# Fitting an antibody to a basic surface of ribosomal protein S20

This site on archaeal 30S ribosomal protein S20 is rich in lysine and arginine, spread over several helices and a short loop. Their charged tips prefer water or a polar partner, while their long stems offer nonpolar surface, and the binder, an antibody Fv, has to accommodate both. All structures and binding effects here are computed predictions rather than measurements.

Target sequence: MTMAKTKYLGKRVKDIRKKGLDTLSEYYNIMKAVIKDYRSHRISRNVAKGRLLLLYRLSFKKNNSKIKHLATKSLNALRQKLKKAMSTL

Starting Fv: VH: QVQLVQSGAEVKKPGSSVKVSCKASGGTFSNYAVSWVRQAPGQGLEYLGNIESYDGSTRYNQKFKGRVTITADKSTSTAYMELSSLRSEDTAVYYCARYDRSEDAPEPNLYWGQGTMVTVSS VL: DVVMTQSPLSLPVTLGQPASISCRSSQSDSDIFNVMLLYWFQQRPGQSPRRLIYKTSNRSSGVPDRFSGSGSGTDFTLKISRVEAEDVGVYYCMQVYGFDRTFGQGTKLEIK

Predicted structure:
Amino acid sequence: MTMAKTKYLGKRVKDIRKKGLDTLSEYYNIMKAVIKDYRSHRISRNVAKGRLLLLYRLSFKKNNSKIKHLATKSLNALRQKLKKAMSTL
Amino acid sequence: QVQLVQSGAEVKKPGSSVKVSCKASGGTFSNYAVSWVRQAPGQGLEYLGNIESYDGSTRYNQKFKGRVTITADKSTSTAYMELSSLRSEDTAVYYCARYDRSEDAPEPNLYWGQGTMVTVSS
Amino acid sequence: DVVMTQSPLSLPVTLGQPASISCRSSQSDSDIFNVMLLYWFQQRPGQSPRRLIYKTSNRSSGVPDRFSGSGSGTDFTLKISRVEAEDVGVYYCMQVYGFDRTFGQGTKLEIK
């Protein structure tokens, strides 16, 4: 199964499920892709930060109904990783 | 096409500082990063650091932290690298490399300056 | 500190024959924050460096298809399928690991 990419100020992101993210692996893959793009100079620091911040906001069940089935513990761990990613840009 | 022109060769005494410039011509205000790389005579390449055009944020190779300062002037499309407390080991050609980002490209376009020879001798 | 080891350091090649340059990193991917990216550069005599390969195996624009990159983990290879006279120069691998950019020692390619 091909993972979807979510558009959020990048030039190209595919979102097969249209509005958002519904698996933890999608969140982690997007985070890794943003970090790689920043480290390779493909995107600027401010763009990388904005994309990680959007992903952070979408990790709350109130902001993304497609993750209601995910464990709160797993989403808390994801958010801690996202905070660390943003702080180390 | 972007062209990068660096300032001329310099001869410096140990303990002094040098500031090398890298001016982009034919360019516009774009989203880019500038990296600095040096090459001692007969030796390999060594990364010094980089600067982001958008917010002026910098990253430095820890080997040079405290001695290297990288800055940019958007109004003149010029990046600068200053190396302080010069030693004979700092004798090298210093290159700027500019990464220009494009929405259509999977990797930024990479342009290099011609290099600036810095000689440190007593 | 990351160490990038290239071999061979000197590579005489007969025109039209293949060439292979290897690069080994002391550091591999450790987690999502310490991803590793591998690049190859060419420096012709008297010229500034030129990027050949980005992210292990992708050719930069304008790089001939006789150049190819491969590898994983800590071991990477640049291959030239048929060496041409214009390929004379020094080849560097470069690792991006975190915020660190580290070049290998270089491999001098010569026509014998």

Binder residues are labelled HC (heavy chain) or LC (light chain), and unprefixed residues belong to the target. Numbering is sequential along each chain. Each trial modifies the incumbent, the best design so far.

## 1. Leucine in place of HC Tyr54

HC Tyr54, in CDR-H2, rests against Asn46. Leucine here seems inconsequential for predicted binding. It only grazes Ser44, while LC Asp29 gains a salt bridge to Lys32. The ring appears dispensable, but the incumbent stays.

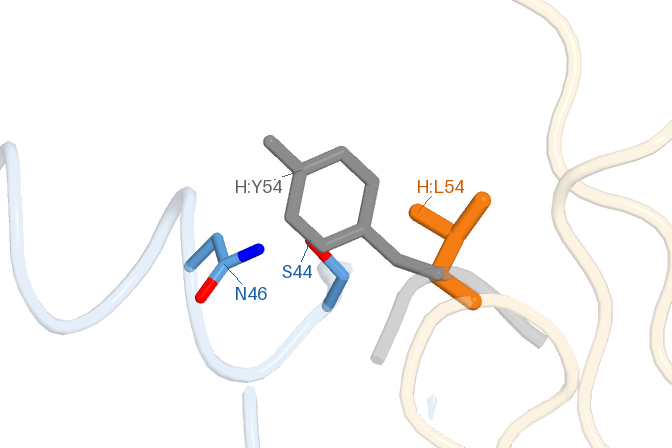
Leucine (orange) in place of HC Tyr54 (gray), with target Ser44 and Asn46 in blue. Dashes in these pictures mark polar contacts in a single prediction; the text follows the consensus of the predictions, so the two can differ.

## 2. Tryptophan in place of LC Phe33

In CDR-L1, LC Phe33 lies against Ile35, Lys81, Lys84 and Ala85, and its backbone hydrogen-bonds to Arg39. Introducing tryptophan leaves predicted affinity about the same, so phenylalanine stays. The larger ring keeps only the two lysines. Elsewhere, hydrogen bonds to the Thr88 and Ile43 backbones and packing on Thr88 disappear, perhaps offset by a salt bridge from LC Asp29 to Lys32.

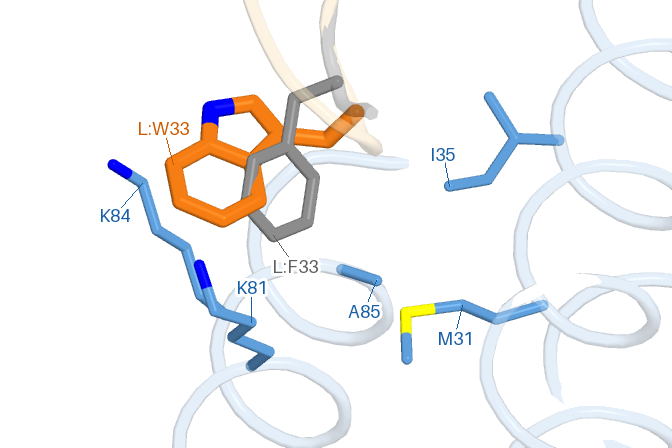
Tryptophan in place of LC Phe33, with target Met31, Ile35, Lys81, Lys84 and Ala85.

## 3. Glutamate in place of LC Leu37

LC Leu37, also in CDR-L1, touches Lys36, Arg39 and Ser40. The glutamate variant is predicted to bind more weakly than the incumbent. No reliable pose emerges, but leucine may be covering the nonpolar stems of these basic residues, a job that suits a carboxylate poorly.

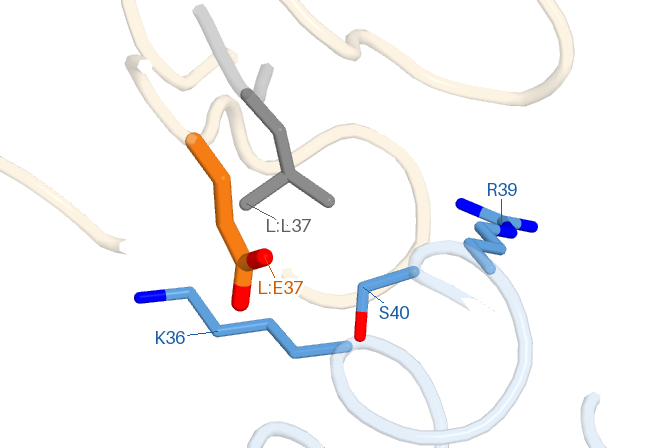
Glutamate in place of LC Leu37, with target Lys36, Arg39 and Ser40.

## 4. Leucine in place of HC Pro108

HC Pro108, in CDR-H3, sits against His41 and Arg42 of the target loop. The computed verdict on leucine: strongly destabilizing for binding. The variant cannot be placed with confidence. Proline restricts the backbone and presents a compact ring, and leucine probably supplies neither the restraint nor the fit.

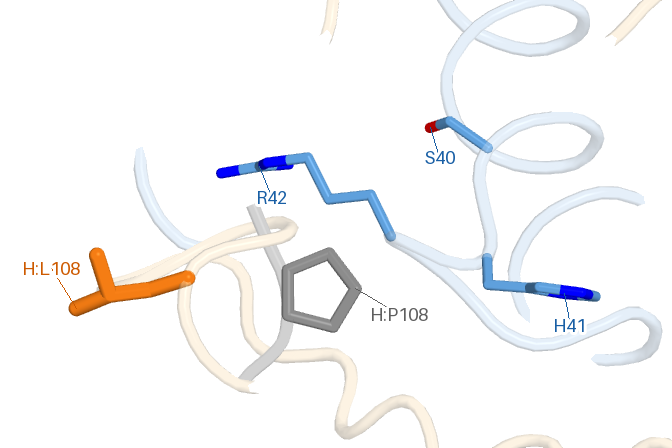
Leucine in place of HC Pro108, overlaid on the incumbent's pose, with target Ser40, His41 and Arg42.

## 5. Glycine in place of HC Asp55

HC Asp55, in CDR-H2, forms a salt bridge with Arg45. Glycine seems to make little difference to predicted binding and is not kept. It has no steady contact, and HC Arg59 loses its hydrogen bond to Thr88. The salt bridge may barely repay the cost of stripping water from its two charges.

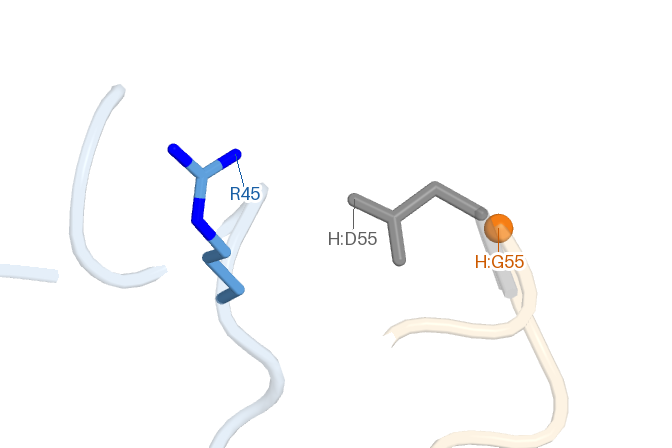
Glycine in place of HC Asp55, with target Arg45.

## 6. Glycine in place of HC Ala105

HC Ala105, in CDR-H3, just brushes Arg42. Introducing glycine leaves modelled affinity essentially unchanged, and alanine stays. Glycine brushes the same residue, suggesting that the methyl group adds little. The HC Arg59 bond to Thr88 and the LC Val96 contact with Arg39 lapse without evident cost.

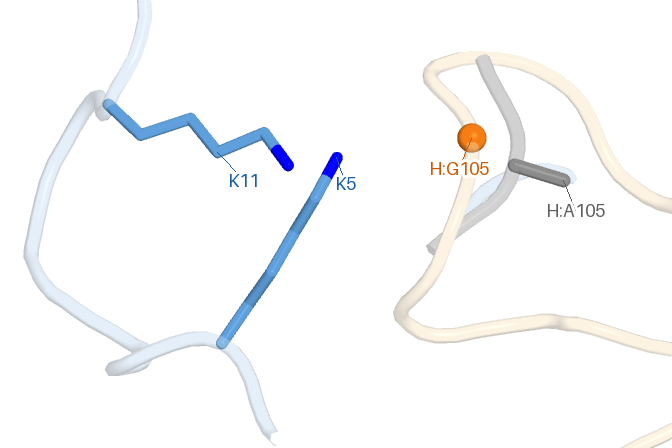
Glycine in place of HC Ala105, with target Lys5 and Lys11.

## 7. Valine in place of LC Phe99

LC Phe99, in CDR-L3, contacts Tyr38, Arg39, Thr88 and Leu89. The valine variant is predicted to bind about as well as the incumbent, which stays. Valine only skims Arg39 and Thr88, and LC Phe33 leaves Ile35. A new hydrogen bond from the LC Gly98 backbone to Arg39 may compensate.

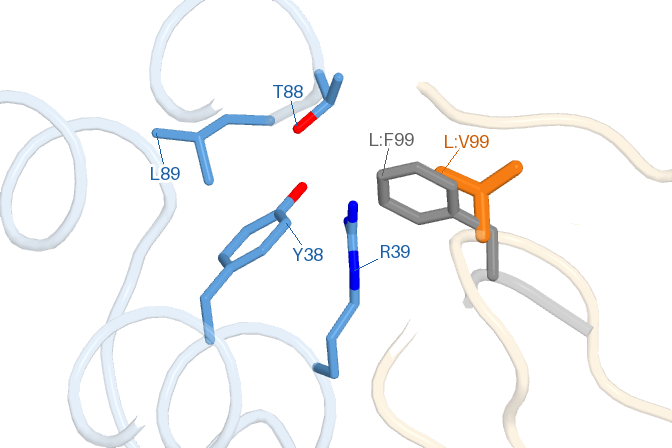
Valine in place of LC Phe99, with target Tyr38, Arg39, Thr88 and Leu89.

## 8. Tryptophan in place of HC Asp104

HC Asp104, in CDR-H3, has no consistent target partner. The computed verdict on tryptophan is neutral, so it is not carried forward. The indole reaches Lys7, and HC Tyr54 gains a hydrogen bond to Asn46. These contacts may be too exposed to add much.

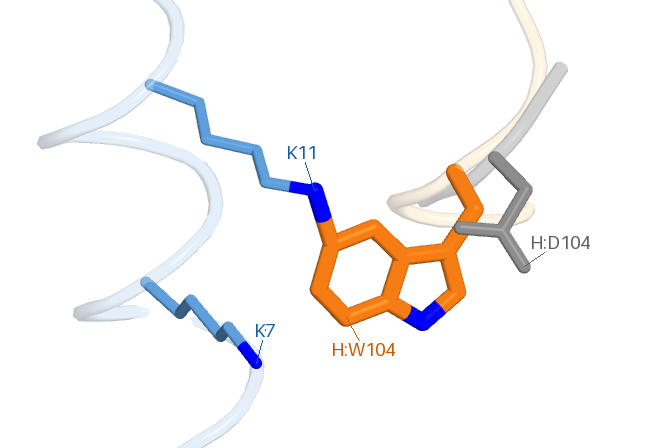
Tryptophan in place of HC Asp104, with target Lys7 and Lys11.

## 9. Serine in place of HC Asn31

HC Asn31, in CDR-H1, makes glancing contact with Ser44. Serine seems favorable to predicted binding and joins the incumbent. Its own contact is just as light. LC Asp29 gains the Lys32 salt bridge, while hydrogen bonds to Thr88 and Ile43 and packing on Thr88 are lost. The same shifts bring no benefit in trial 2, so the contacts do not explain this gain.

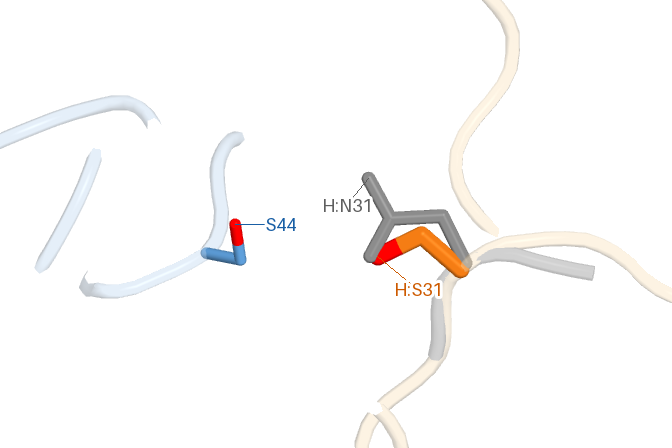
Serine in place of HC Asn31, with target Ser44.

## 10. Tyrosine in place of HC Arg101

HC Arg101, in CDR-H3, runs along Arg42, Ile43 and Ser44 and hydrogen-bonds to the His41 backbone. Introducing tyrosine lowers predicted affinity. The ring touches all four residues without that bond. HC Glu52 and HC Glu103 gain hydrogen bonds to Arg45 and Arg42 respectively, but HC Arg59 ends up near the like-charged Arg45. The rigid ring may shift the interface into this repulsion.

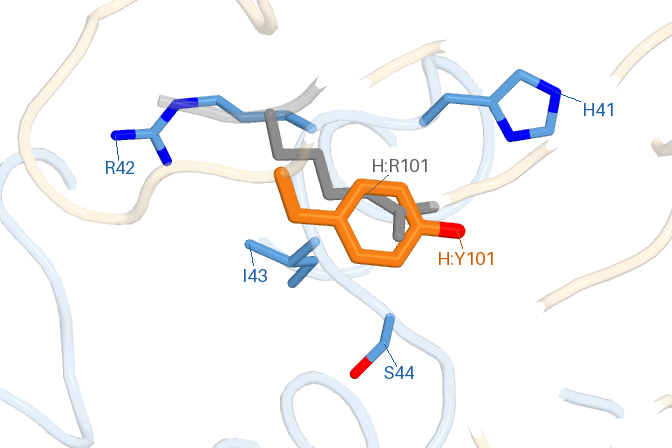
Tyrosine in place of HC Arg101, with target His41, Arg42, Ile43 and Ser44.

## 11. Lysine in place of HC Asp55

HC Asp55 still pairs with Arg45. The lysine variant is predicted to be a far weaker binder than the incumbent, and it yields no dependable pose. Since glycine is tolerated here, repulsion from Arg45 is a likelier cause than the missing salt bridge.

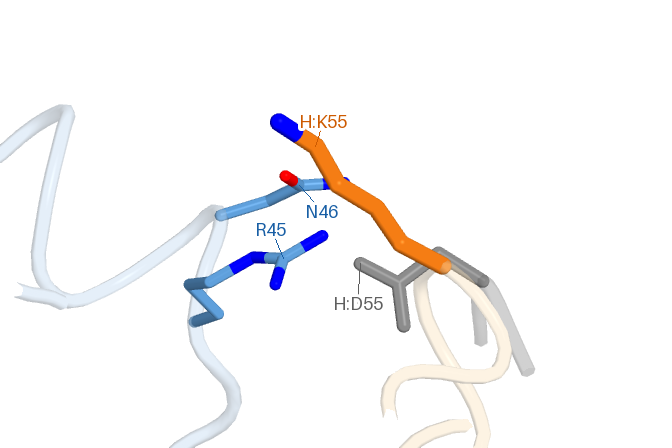
Lysine in place of HC Asp55, overlaid on the incumbent's pose, with target Arg45 and Asn46.

## 12. Glutamine in place of HC Pro108

This substitution puts a flexible, polar side chain where proline meets His41 and Arg42. The computed verdict: strongly destabilizing for binding. There is no trustworthy pose to inspect. With both leucine and glutamine faring badly, proline's shape and backbone restraint probably matter more than polarity.

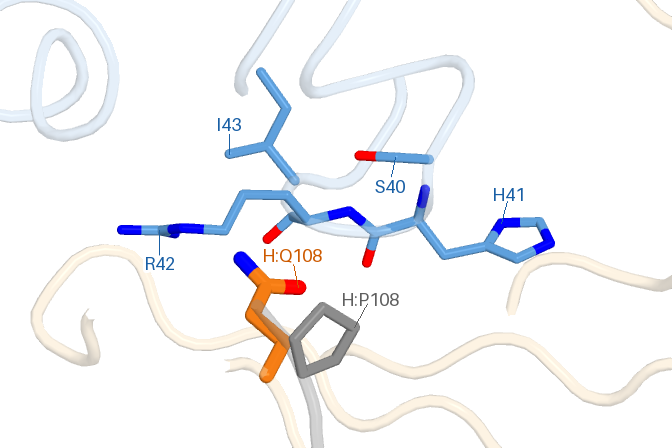
Glutamine in place of HC Pro108, overlaid on the incumbent's pose, with target Ser40 through Ile43.

## 13. Threonine in place of HC Asp104

In this incumbent, HC Asp104 grazes Lys5. Threonine seems inconsequential for predicted binding, so aspartate stays. It finds no steady partner. LC Leu37 and LC Phe99 pick up Arg39 and Thr88 respectively, while HC Asn50 loses His41. Together with trial 8, this suggests a permissive position.

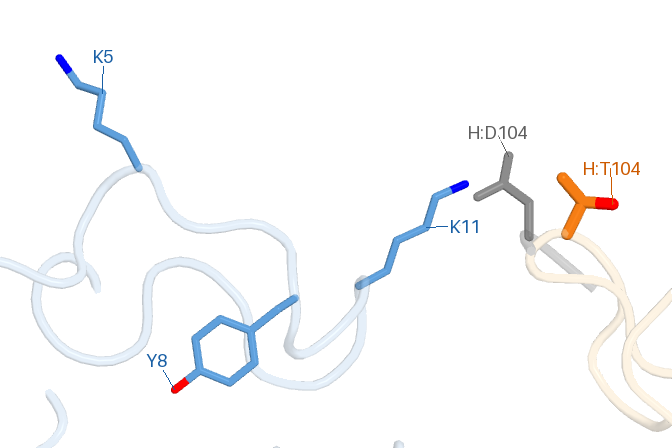
Threonine in place of HC Asp104, with target Lys5, Tyr8 and Lys11.

## 14. Arginine in place of HC Asn50

HC Asn50, in CDR-H2, is one of several residues touching His41. Introducing arginine sharply reduces predicted affinity. The pose is uncertain, but a long cation plausibly crowds the space around His41 and adds positive charge facing an already basic surface.

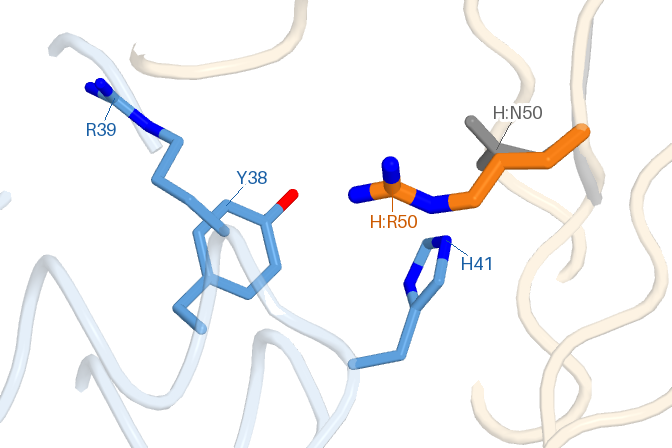
Arginine in place of HC Asn50, overlaid on the incumbent's pose, with target Tyr38, Arg39 and His41.

## 15. Methionine in place of HC Arg101

HC Arg101 bonds to the His41 backbone and lines Arg42 through Ser44. The methionine variant is predicted to be a stronger binder and becomes the incumbent.

Methionine lies against all four loop residues. The backbones of HC Ser102 and HC Glu103 now hydrogen-bond to Arg42, replacing a bond from HC Pro106. HC Glu52 bonds to the Arg45 backbone, and HC Asn50 loses His41. Tyrosine also removes the charge and covers the same residues, so methionine's advantage probably lies in its slim, flexible shape.

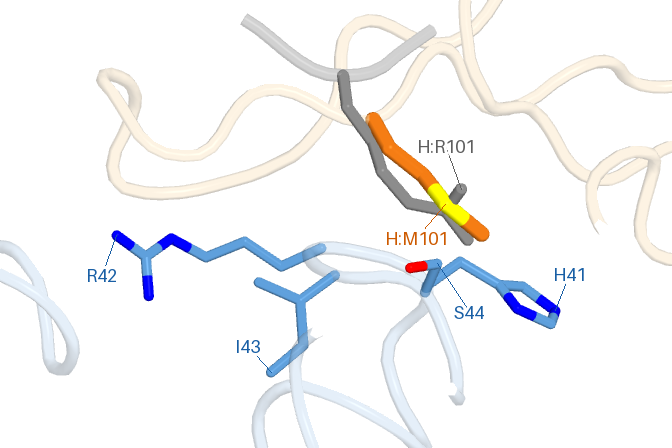
Methionine in place of HC Arg101, with target His41, Arg42, Ile43 and Ser44.

## 16. Serine in place of HC Tyr54

The HC Tyr54 ring still leans on Asn46. The computed verdict on serine is stabilizing for binding, and it is carried forward. Serine touches Ser44 and Asn46 only lightly, and LC Phe99 regains Thr88. A small polar group may suit these polar neighbors better than tyrosine or leucine, though the leucine trial uses a different incumbent.

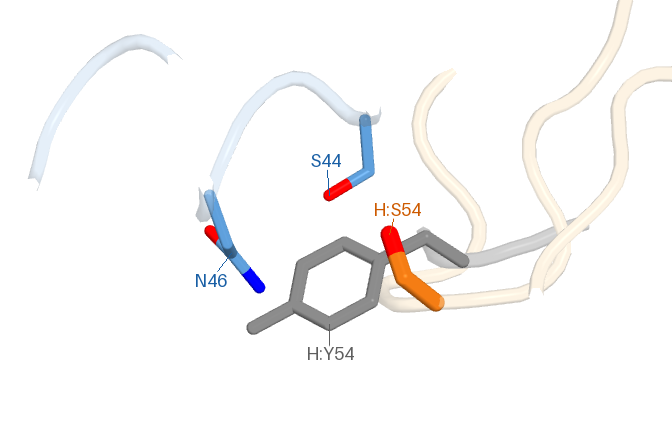
Serine in place of HC Tyr54, with target Ser44 and Asn46.

## 17. Phenylalanine in place of LC Val35

LC Val35, in CDR-L1, contacts Lys32 and Lys36. Phenylalanine seems favorable to predicted binding and is kept. The ring retains both lysines and adds Ile35 and Arg39, while LC Phe33 also gains Ile35. Broader nonpolar coverage of this helix probably outweighs the losses: LC Leu37 leaves Arg39 and Ser40, and HC Arg59 no longer bonds to Leu89.

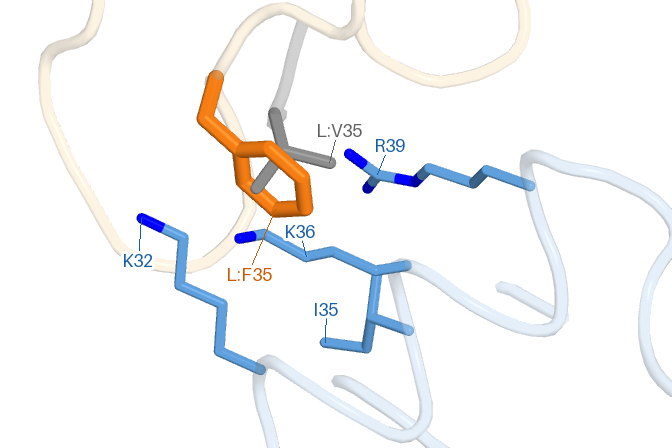
Phenylalanine in place of LC Val35, with target Lys32, Ile35, Lys36 and Arg39.

## What this target wants from a binder

The best design combines HC Ser31, HC Ser54, HC Met101 and LC Phe35. It is predicted to bind far better than the starting Fv, and its interface is modelled with confidence.

Final Fv: VH: QVQLVQSGAEVKKPGSSVKVSCKASGGTFSSYAVSWVRQAPGQGLEYLGNIESSDGSTRYNQKFKGRVTITADKSTSTAYMELSSLRSEDTAVYYCARYDMSEDAPEPNLYWGQGTMVTVSS VL: DVVMTQSPLSLPVTLGQPASISCRSSQSDSDIFNFMLLYWFQQRPGQSPRRLIYKTSNRSSGVPDRFSGSGSGTDFTLKISRVEAEDVGVYYCMQVYGFDRTFGQGTKLEIK

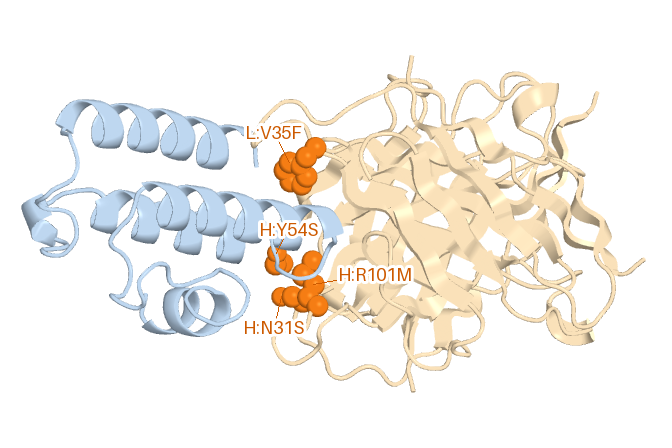
The final complex, with the target pale blue, the binder pale orange and side chains that differ from the start as orange spheres.

At the loop from His41 to Ser44, the predictions favor close packing and backbone hydrogen bonds. Flexible, uncharged HC Met101 and compact HC Pro108 line the loop, while HC Ala33, HC Tyr99 and LC Arg101 surround His41.

On the helices, they favor nonpolar side chains despite the target's charge: an aromatic ring at LC position 35 and leucine over glutamate at LC position 37, alongside LC Ile32 and LC Phe33. Acidic side chains pair up elsewhere, HC Asp55 with Arg45 and HC Glu103 with Arg51, although the first pair appears dispensable. Serine is preferred at the lightly contacting HC positions 31 and 54.

The predictions argue against lysine at HC position 55, arginine at HC position 50, tyrosine at HC position 101 and replacing HC Pro108. Extra bulk at HC position 104 brings a contact but no expected gain in affinity.